Fitting a nanobody to the small subunit of exodeoxyribonuclease VII

How does a binder cover a helical surface where oily side chains lie among charged, mostly acidic ones? It has to shield the former from water while leaving the latter either solvated or paired. That is the problem posed by this site on an archaeal exodeoxyribonuclease VII small subunit. Every structure and binding outcome here comes from computation, not experiment.

Target sequence: MMTMNDKRYTDNIHRIEEIISQLDAGKLPPEEAKKLFGTAKNLIEECEAILNSYSGIIEEMSFVSAGT

Starting nanobody: QVQLQESGGGLVQPGGSLRLSCAASGFTFALASMSWVRQAPGEGREWVSYIILFTGSTYYADSVKGRFTIARDNVKNTLYLLMDSLKSDDTAVYYCARHRRFLLRPPRPSGDAVWGQGTQVTVSS

This is the structural model for those sequences.
């Protein structure tokens, strides 16, 4: 099962929300804001990869062979 | 202080096109997650499209895939819904929404969000 990926996903989402809150506050120096923006983007990409692994599992379980 | 103002609705014939706009202020637009949601008379709200502005990821309800396109202009802080091949079933008040939580997948229509006032789209021959 994928419980480790579920925890990683949840932790990443919380971190992304924290970063967005910091950026919305508008109190960060421009270079620090740029770094946090990049960090959030990387966390989002990791979350997409986790979700795509679930889609692979779902697709495998839901095979429809019409056309093979 | 989040403000959303929809516009661009109107009366259009079946098969026609419209472009809806949502002018946004009071938040960092490029970091937002936003939706178009519609409500037909006597019905609940139906999610139409979702965008994570940060990544450009877009999502559509099956009922509008291939016909509607969500788009943005980060300079003008404006969200768009380009609607083609309109059908009578598309008749509704269309709302843009800014979600308070970050969601990687489309939220429920009644989710925690700030809503605009809506713009009426009527598809009738």
């Amino acid at each position: 099962m994928m419980t480790m990926n579920d925890k990683r996903y949840t932790d990443n989402i919380h971190r992304i929300e924290e970063i967005i809150s910091q950026l919305d506050a508008g109190k960060l120096p421009p270079e620090e804001a740029k770094k946090l923006f990049g960090t959030a983007k990387n966390l989002i990409e990791e979350c997409e990869a986790i979700l795509n692994s679930y889609s692979g599992i779902i697709e495998e379980m839901s095979f429809v062979s019409a056309g093979t | 202080q989040v403000q959303l103002q929809e516009s661009g609705g109107g009366l259009v014939q079946p098969g026609g096109s419209l472009r809806l706009s949502c002018a946004a202020s009071g938040f960092t637009f490029a970091l937002a997650s936003m939706s178009w949601v519609r409500q037909a008379p006597g019905e609940g709200r139906e999610w139409v499209s979702y965008i994570i502005l940060f990544t450009g990821s877009t999502y559509y309800a099956d009922s509008v895939k291939g016909r509607f396109t969500i788009a943005r202009d980060n300079v003008k802080n404006t969200l768009y819904l380009l609607m083609d091949s309109l059908k009578s079933d598309d008749t509704a008040v269309y709302y843009c929404a800014r979600h308070r939580r970050f969601l990687l997948r489309p939220p429920r229509p009644s989710g925690d969000a700030v809503w605009g006032q809506g713009t009426q789209v009527t598809v009738s021959s």

Residues are numbered sequentially along each chain, not by an antibody scheme. Each variant is made from the running best and compared with it, and edits carry forward only where stated.

1. What does arginine in place of Phe102 do? This binder residue in CDR3 lies against target Ile13, Ile16, Glu17, Ile20 and Ile44, with a backbone hydrogen bond to Glu17. The variant scores below the starting design. It cannot be placed reliably on the target, perhaps because a charge is costly to bury among isoleucines.

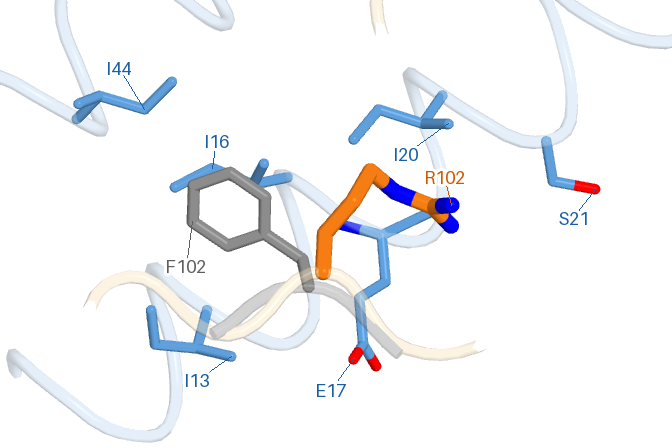
Arginine (orange) in place of Phe102 (gray), overlaid on the earlier pose, with target Ile13, Ile16, Glu17, Ile20 and Ile44 in blue. Only one of the repeated predictions is pictured each time, with dashes for its possible hydrogen bonds; the text follows the consensus of the predictions, so the two can differ.

2. What follows from valine in place of Ile52 and proline in place of Leu53? Neither original CDR2 residue touches the target consistently. The result is a predicted gain, and both edits enter the running best. Val52 grazes target Glu48, Pro53 has no lasting contact, and binder Phe54 leaves target Phe37. These contacts do not explain the gain, though proline may favor a useful loop shape.

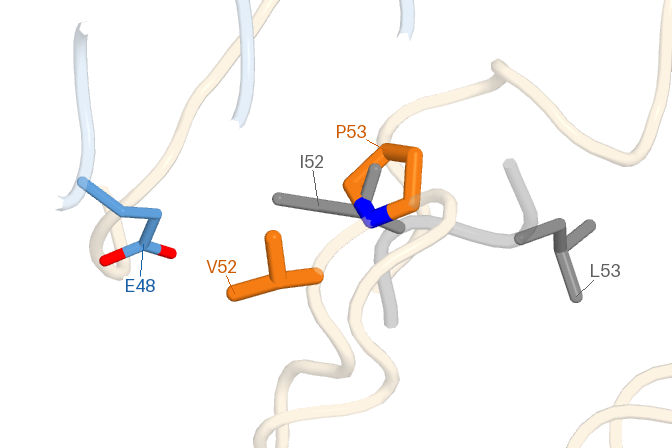
Valine and proline in place of Ile52 and Leu53, with target Glu48.

3. How does isoleucine in place of Leu31 fare? This CDR1 leucine rests on target Ile20 and Phe37. The predicted effect is negative. Ile31 keeps both partners and adds target Leu23, while binder Phe54 gains target Phe37 and Ala40 and binder Ala30 loses Phe37. The added contacts bring no net benefit, possibly because branching near the backbone fits less comfortably.

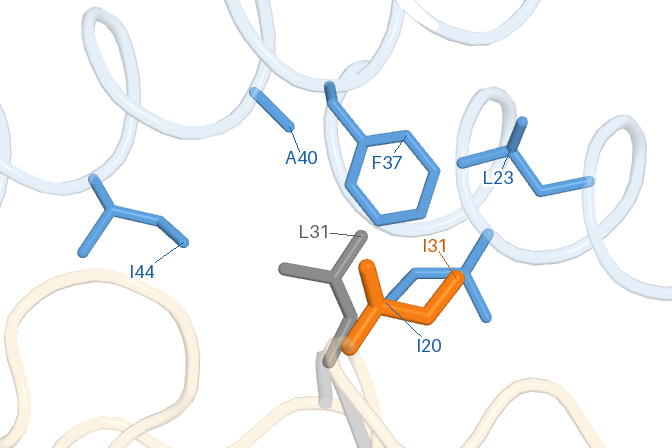
Isoleucine in place of Leu31, with target Ile20, Leu23 and Phe37.

4. What happens with alanine in place of Leu104 and glycine in place of Arg105? In CDR3, the leucine touches target Tyr9, Cys47, Glu48 and Leu51, while the arginine meets Leu51 and forms a salt bridge with Glu48. The pair scores below the running best. Ala104 retains only Cys47, and Gly105 just brushes Leu51. The binder shifts, its Thr55 and Ser57 hydrogen bonding to Glu48 as its Phe102 leaves target Ile20. Lost packing probably outweighs the new bonds.

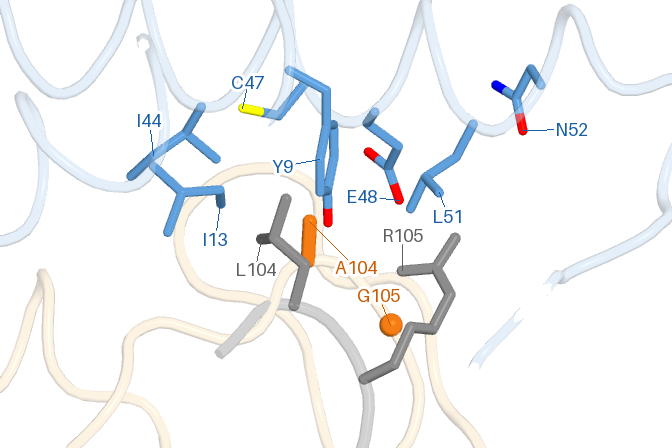
Alanine and glycine in place of Leu104 and Arg105, with target Tyr9, Cys47, Glu48 and Leu51.

5. What comes of tyrosine in place of Thr28? This CDR1 threonine hydrogen bonds to target Asp24 through both side chain and backbone. The variant scores above the running best and replaces it. In a shifted pose, Tyr28 keeps the backbone bond and lies against target Leu23, Asp24 and Phe37, although binder Ala30 loses Phe37. The ring probably covers nonpolar surface beyond threonine's reach.

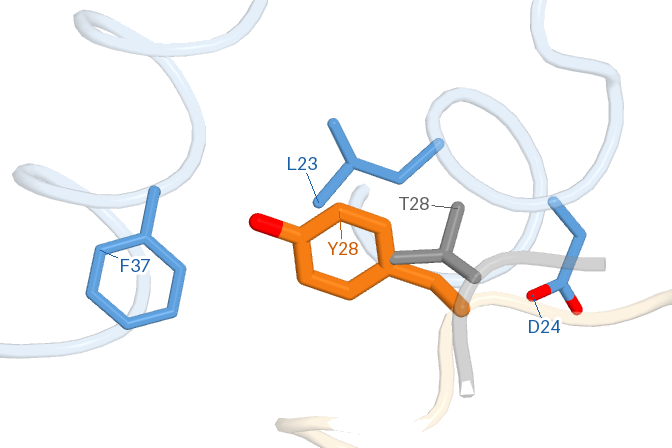
Tyrosine in place of Thr28, with target Leu23, Asp24 and Phe37.

6. How does methionine in place of Tyr28 compare, given the tyrosine's contacts with target Leu23, Asp24 and Phe37? It brings a predicted loss. Met28 touches only Asp24, without the backbone bond, and binder Arg98 loses its salt bridge to that aspartate as the pose moves. A flexible chain seems to brace this region less well than a ring.

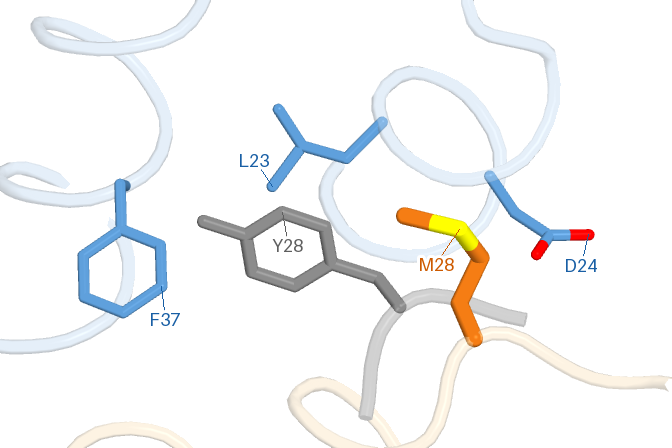
Methionine in place of Tyr28, with target Leu23, Asp24 and Phe37.

7. What about isoleucine in place of Leu104, with glycine in place of Arg105? The leucine meets target Tyr9, Cys47, Glu48 and Leu51, and the arginine pairs with Glu48 and touches Leu51. The predicted loss is large. Ile104 misses Tyr9, and Gly105 gives up both partners, only skimming target Ile58. The pose moves, and binder Thr55 and Ser57 bond to Glu48. Poorer CDR3 packing is a likely cause, but the two edits' shares cannot be separated.

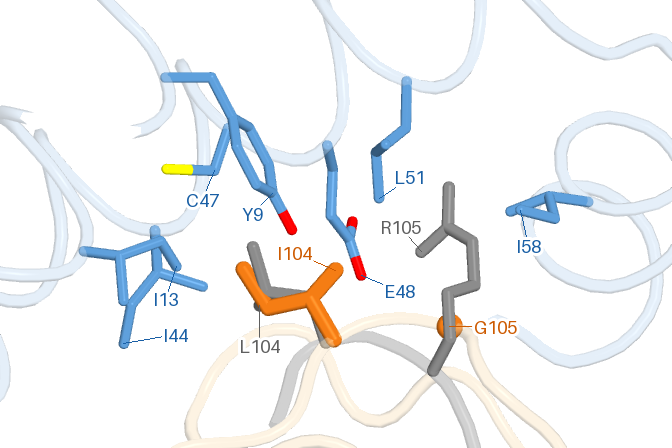
Isoleucine and glycine in place of Leu104 and Arg105, the old binder overlaid on the new pose, with target Tyr9, Glu48, Leu51 and Ile58.

8. What do histidine in place of Leu103 and valine in place of Ala113 bring? Both original CDR3 residues lack a steady target partner. The variant scores about level with the running best, which stays. The pose shifts, but neither new side chain engages the target, which may be why little changes.

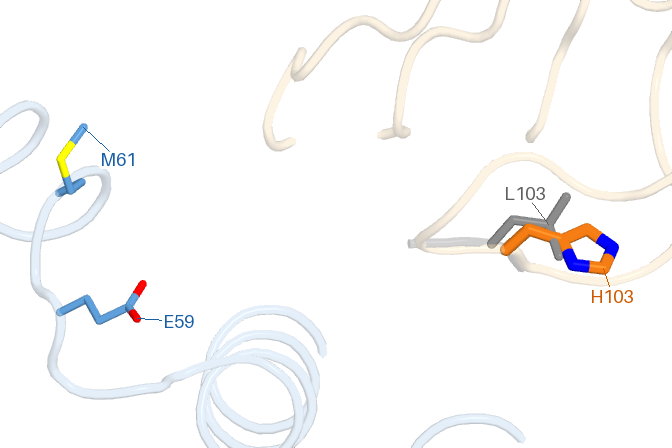
Histidine in place of Leu103, with target Glu59 and Met61.

9. How does the binder respond to tryptophan in place of Leu31 and arginine in place of Leu104? The first leucine touches target Ile20 and Phe37, the second Tyr9, Cys47, Glu48 and Leu51. The predicted effect is strongly negative. No dependable pose emerges. Bulk at 31, charge at 104 or both could be responsible.

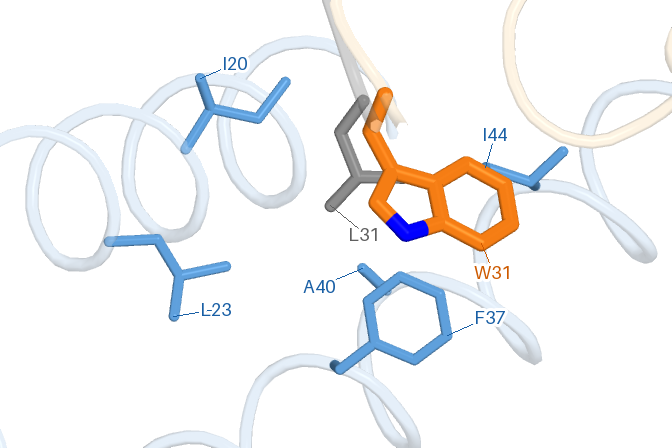
Tryptophan in place of Leu31, overlaid on the earlier pose, with target Ile20, Leu23 and Phe37.

10. What is the effect of glutamate in place of Phe102? In the running best, this phenylalanine contacts target Ile16, Glu17, Ile20 and Ile44. The variant scores far below it. Its placement is uncertain, but an acid here would plausibly suffer both burial among isoleucines and repulsion from Glu17.

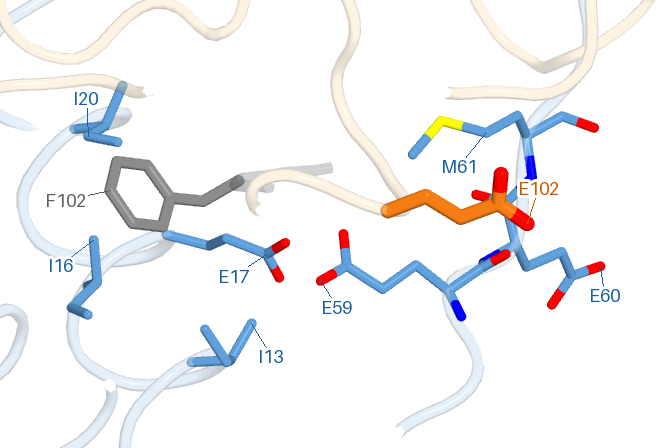
Glutamate in place of Phe102, overlaid on the earlier pose, with target Ile13, Ile16, Glu17 and Ile20.

11. Where do lysine in place of Leu31 and glycine in place of Ser110 lead? The leucine sits against target Ile20 and Phe37, while the CDR3 serine has no regular partner. They give a large predicted loss, with no trustworthy model of the complex. Charge on a nonpolar patch is the likelier cause, though glycine could also loosen CDR3.

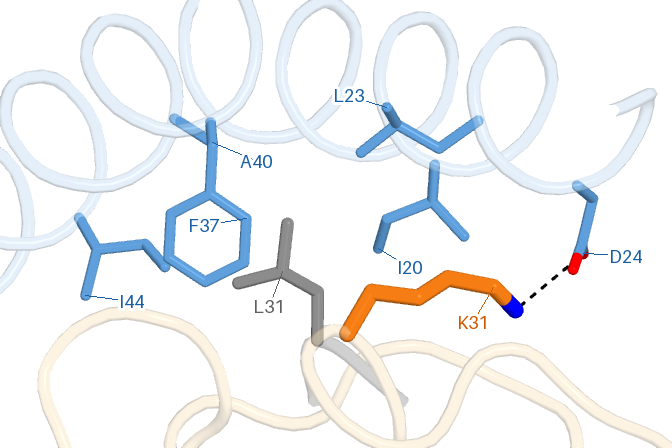
Lysine in place of Leu31, with target Ile20, Leu23, Asp24 and Phe37.

12. What results from phenylalanine in place of Leu31 and valine in place of Phe54? Leu31 meets target Ile20 and Phe37, and Phe54 in CDR2 meets target Lys41 and Ile44. This variant scores below the running best. Phe31 adds target Leu23, Ala40 and Ile44, while Val54 keeps only Ile44 in the altered pose. The new ring may crowd the interface, but this pair alone cannot show which edit is costly.

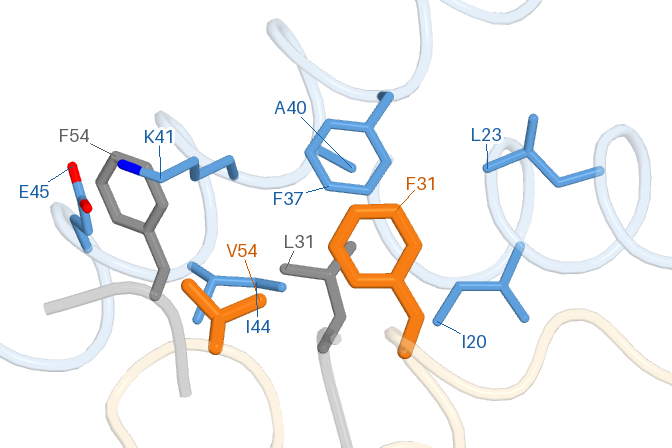
Phenylalanine and valine in place of Leu31 and Phe54, with target Ile20, Phe37, Lys41 and Ile44.

13. What does leucine in place of Arg108 do? This CDR3 arginine makes no sustained target contact. The predicted effect is roughly neutral, and the edit is not kept. The pose shifts and Leu108 glances off Phe63 in a target loop, probably too lightly to matter.

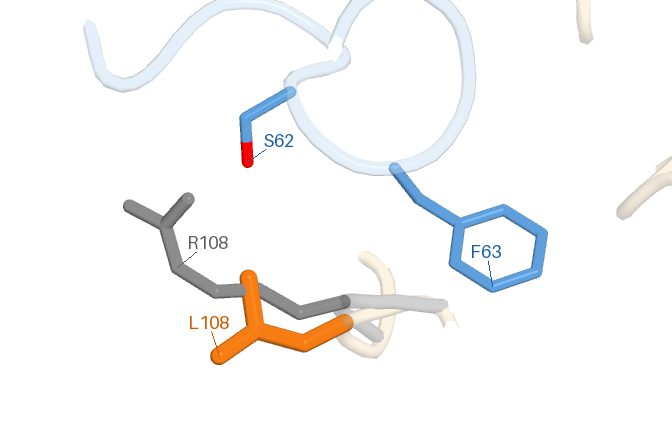
Leucine in place of Arg108, the old binder overlaid on the new pose, with target Ser62 and Phe63.

14. How does methionine in place of Phe102 fare, where the ring meets target Ile16, Glu17, Ile20 and Ile44? A large predicted loss follows. As the binder shifts, Met102 keeps the backbone bond to Glu17 and gains target Ile13, but loses Ile20. Being nonpolar is apparently not enough at this position.

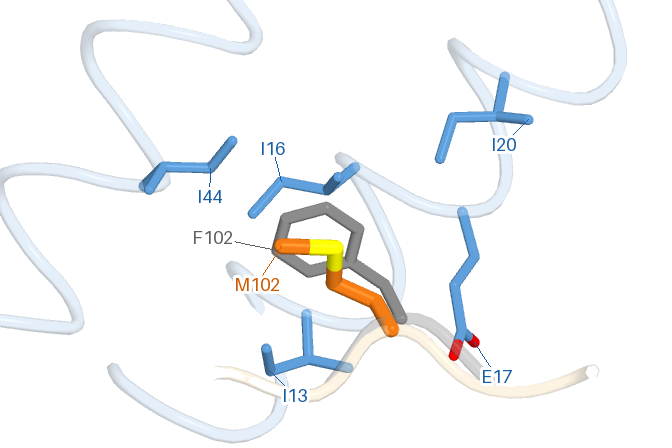
Methionine in place of Phe102, with target Ile13, Ile16, Glu17, Ile20 and Ile44.

15. What happens with leucine in place of Phe102, the residue spanning target Ile16, Glu17, Ile20 and Ile44? The variant scores far below the running best. Leu102 reaches target Ile13 but loses Ile20, Ile44 and the backbone bond. In the changed pose, binder Leu104 also leaves target Glu48 and Leu51. Together, the edits at 102 suggest that a broad, flat ring seats this loop.

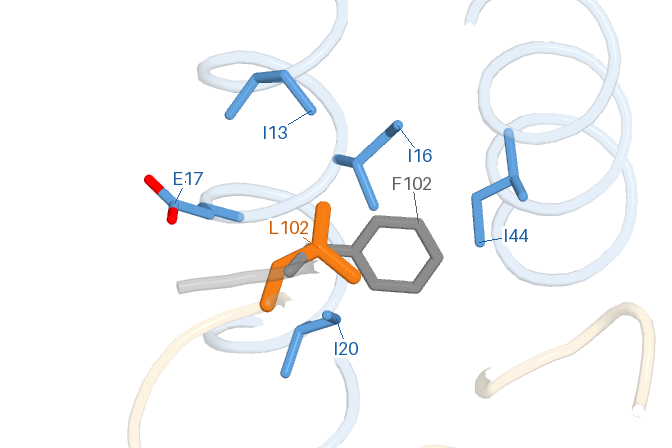
Leucine in place of Phe102, with target Ile13, Ile16, Glu17, Ile20 and Ile44.

16. How does valine in place of Tyr28 compare? The tyrosine covers target Leu23, Asp24 and Phe37. The predicted effect is negative. Val28 preserves the Leu23 and Asp24 contacts, including the backbone bond, but appears too short for Phe37. Binder Phe54 picks up Phe37 as the pose shifts, evidently without making up the difference.

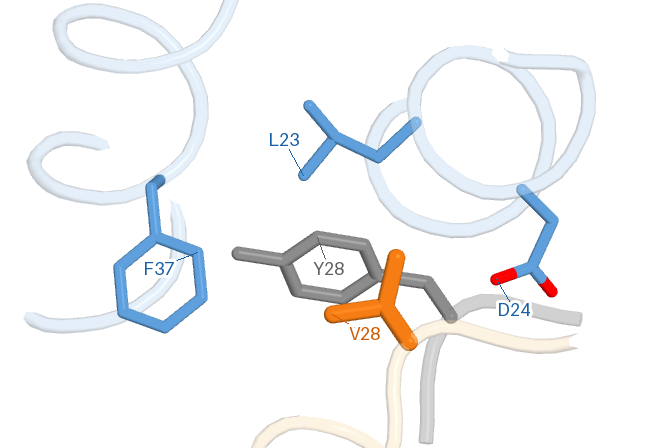
Valine in place of Tyr28, with target Leu23, Asp24 and Phe37.

17. What follows from valine in place of Phe54, whose ring rests on target Lys41 and Ile44? The predicted effect is positive, and this variant becomes the running best. Val54 holds both partners as the pose shifts. Binder Leu31 gains target Ala40, and binder Thr55 meets target Glu45 and hydrogen bonds to Glu48, while binder Arg105 loses its salt bridge. The smaller side chain may let CDR2 settle more favorably. This also points to Phe31 as the source of the loss in variant 12.

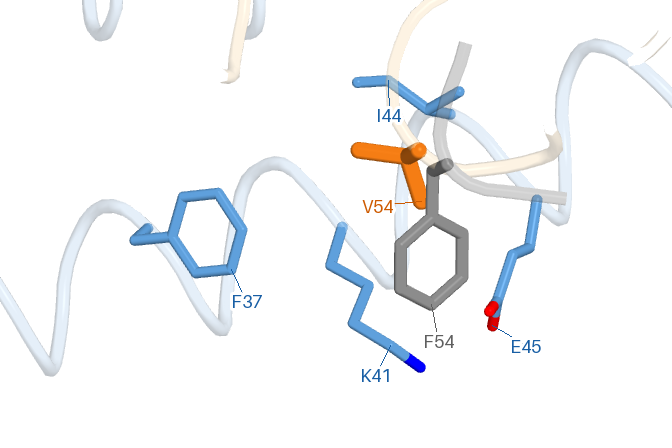
Valine in place of Phe54, with target Phe37, Lys41, Ile44 and Glu45.

18. What do aspartate in place of Tyr28 and glutamine in place of Pro109 bring? The tyrosine touches target Leu23 and Phe37, with a backbone bond to Asp24, while the CDR3 proline has no stable contact. The outcome is a predicted loss. Asp28 keeps Leu23 and the bond but loses Phe37, which binder Ala30 now touches. The missing ring and an acid beside Asp24 are plausible causes, although Gln109 may contribute.

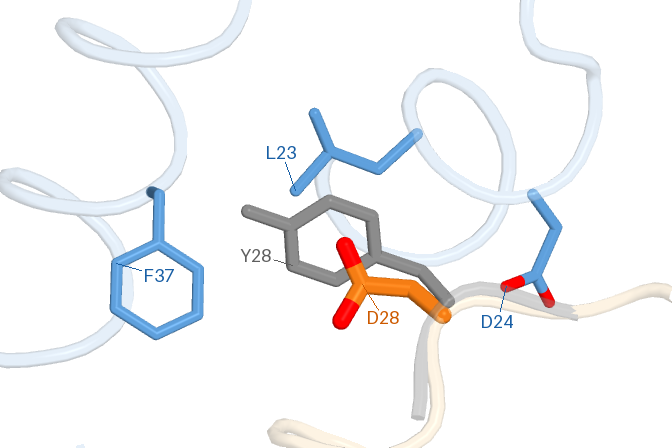
Aspartate in place of Tyr28, with target Leu23, Asp24 and Phe37.

The best design overall is variant 17, which carries Tyr28, Val52, Pro53 and Val54. It scores far above the start, and its interface is predicted with confidence.

Final sequence: QVQLQESGGGLVQPGGSLRLSCAASGFYFALASMSWVRQAPGEGREWVSYIVPVTGSTYYADSVKGRFTIARDNVKNTLYLLMDSLKSDDTAVYYCARHRRFLLRPPRPSGDAVWGQGTQVTVSS

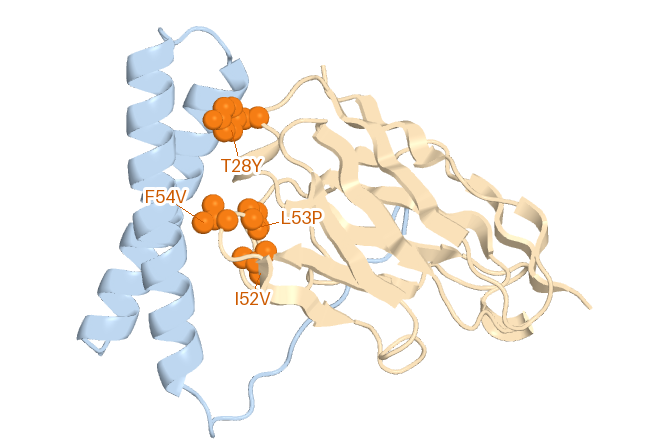
The final complex, with the target pale blue, the binder pale orange and the side chains that differ from the start as orange spheres.

What does this target want from a binder? The predictions favor closely fitted nonpolar side chains on its helices. In CDR3, they favor phenylalanine at 102 among the target isoleucines, and leucine at 104 against target Tyr9, Cys47 and Leu51, though 104 and its neighbor Arg105 are tested only in paired edits. In CDR1, they favor tyrosine at 28, reaching target Phe37, and leucine at 31. In CDR2, compact valine is preferred to phenylalanine at 54, alongside the Val52 and Pro53 pair.

Polar partners complete the modelled interface. Binder Arg98 and Arg101 pair with target Asp24 and Glu17 respectively, binder Thr55 and Ser57 hydrogen bond to target Glu48, and binder Arg105 lies on target Leu51 while bonding to Asn52. The predictions argue against giving up the rings at 28 and 102, stripping down 104 and 105 together, adding bulk at 31, or putting charge on the nonpolar patches.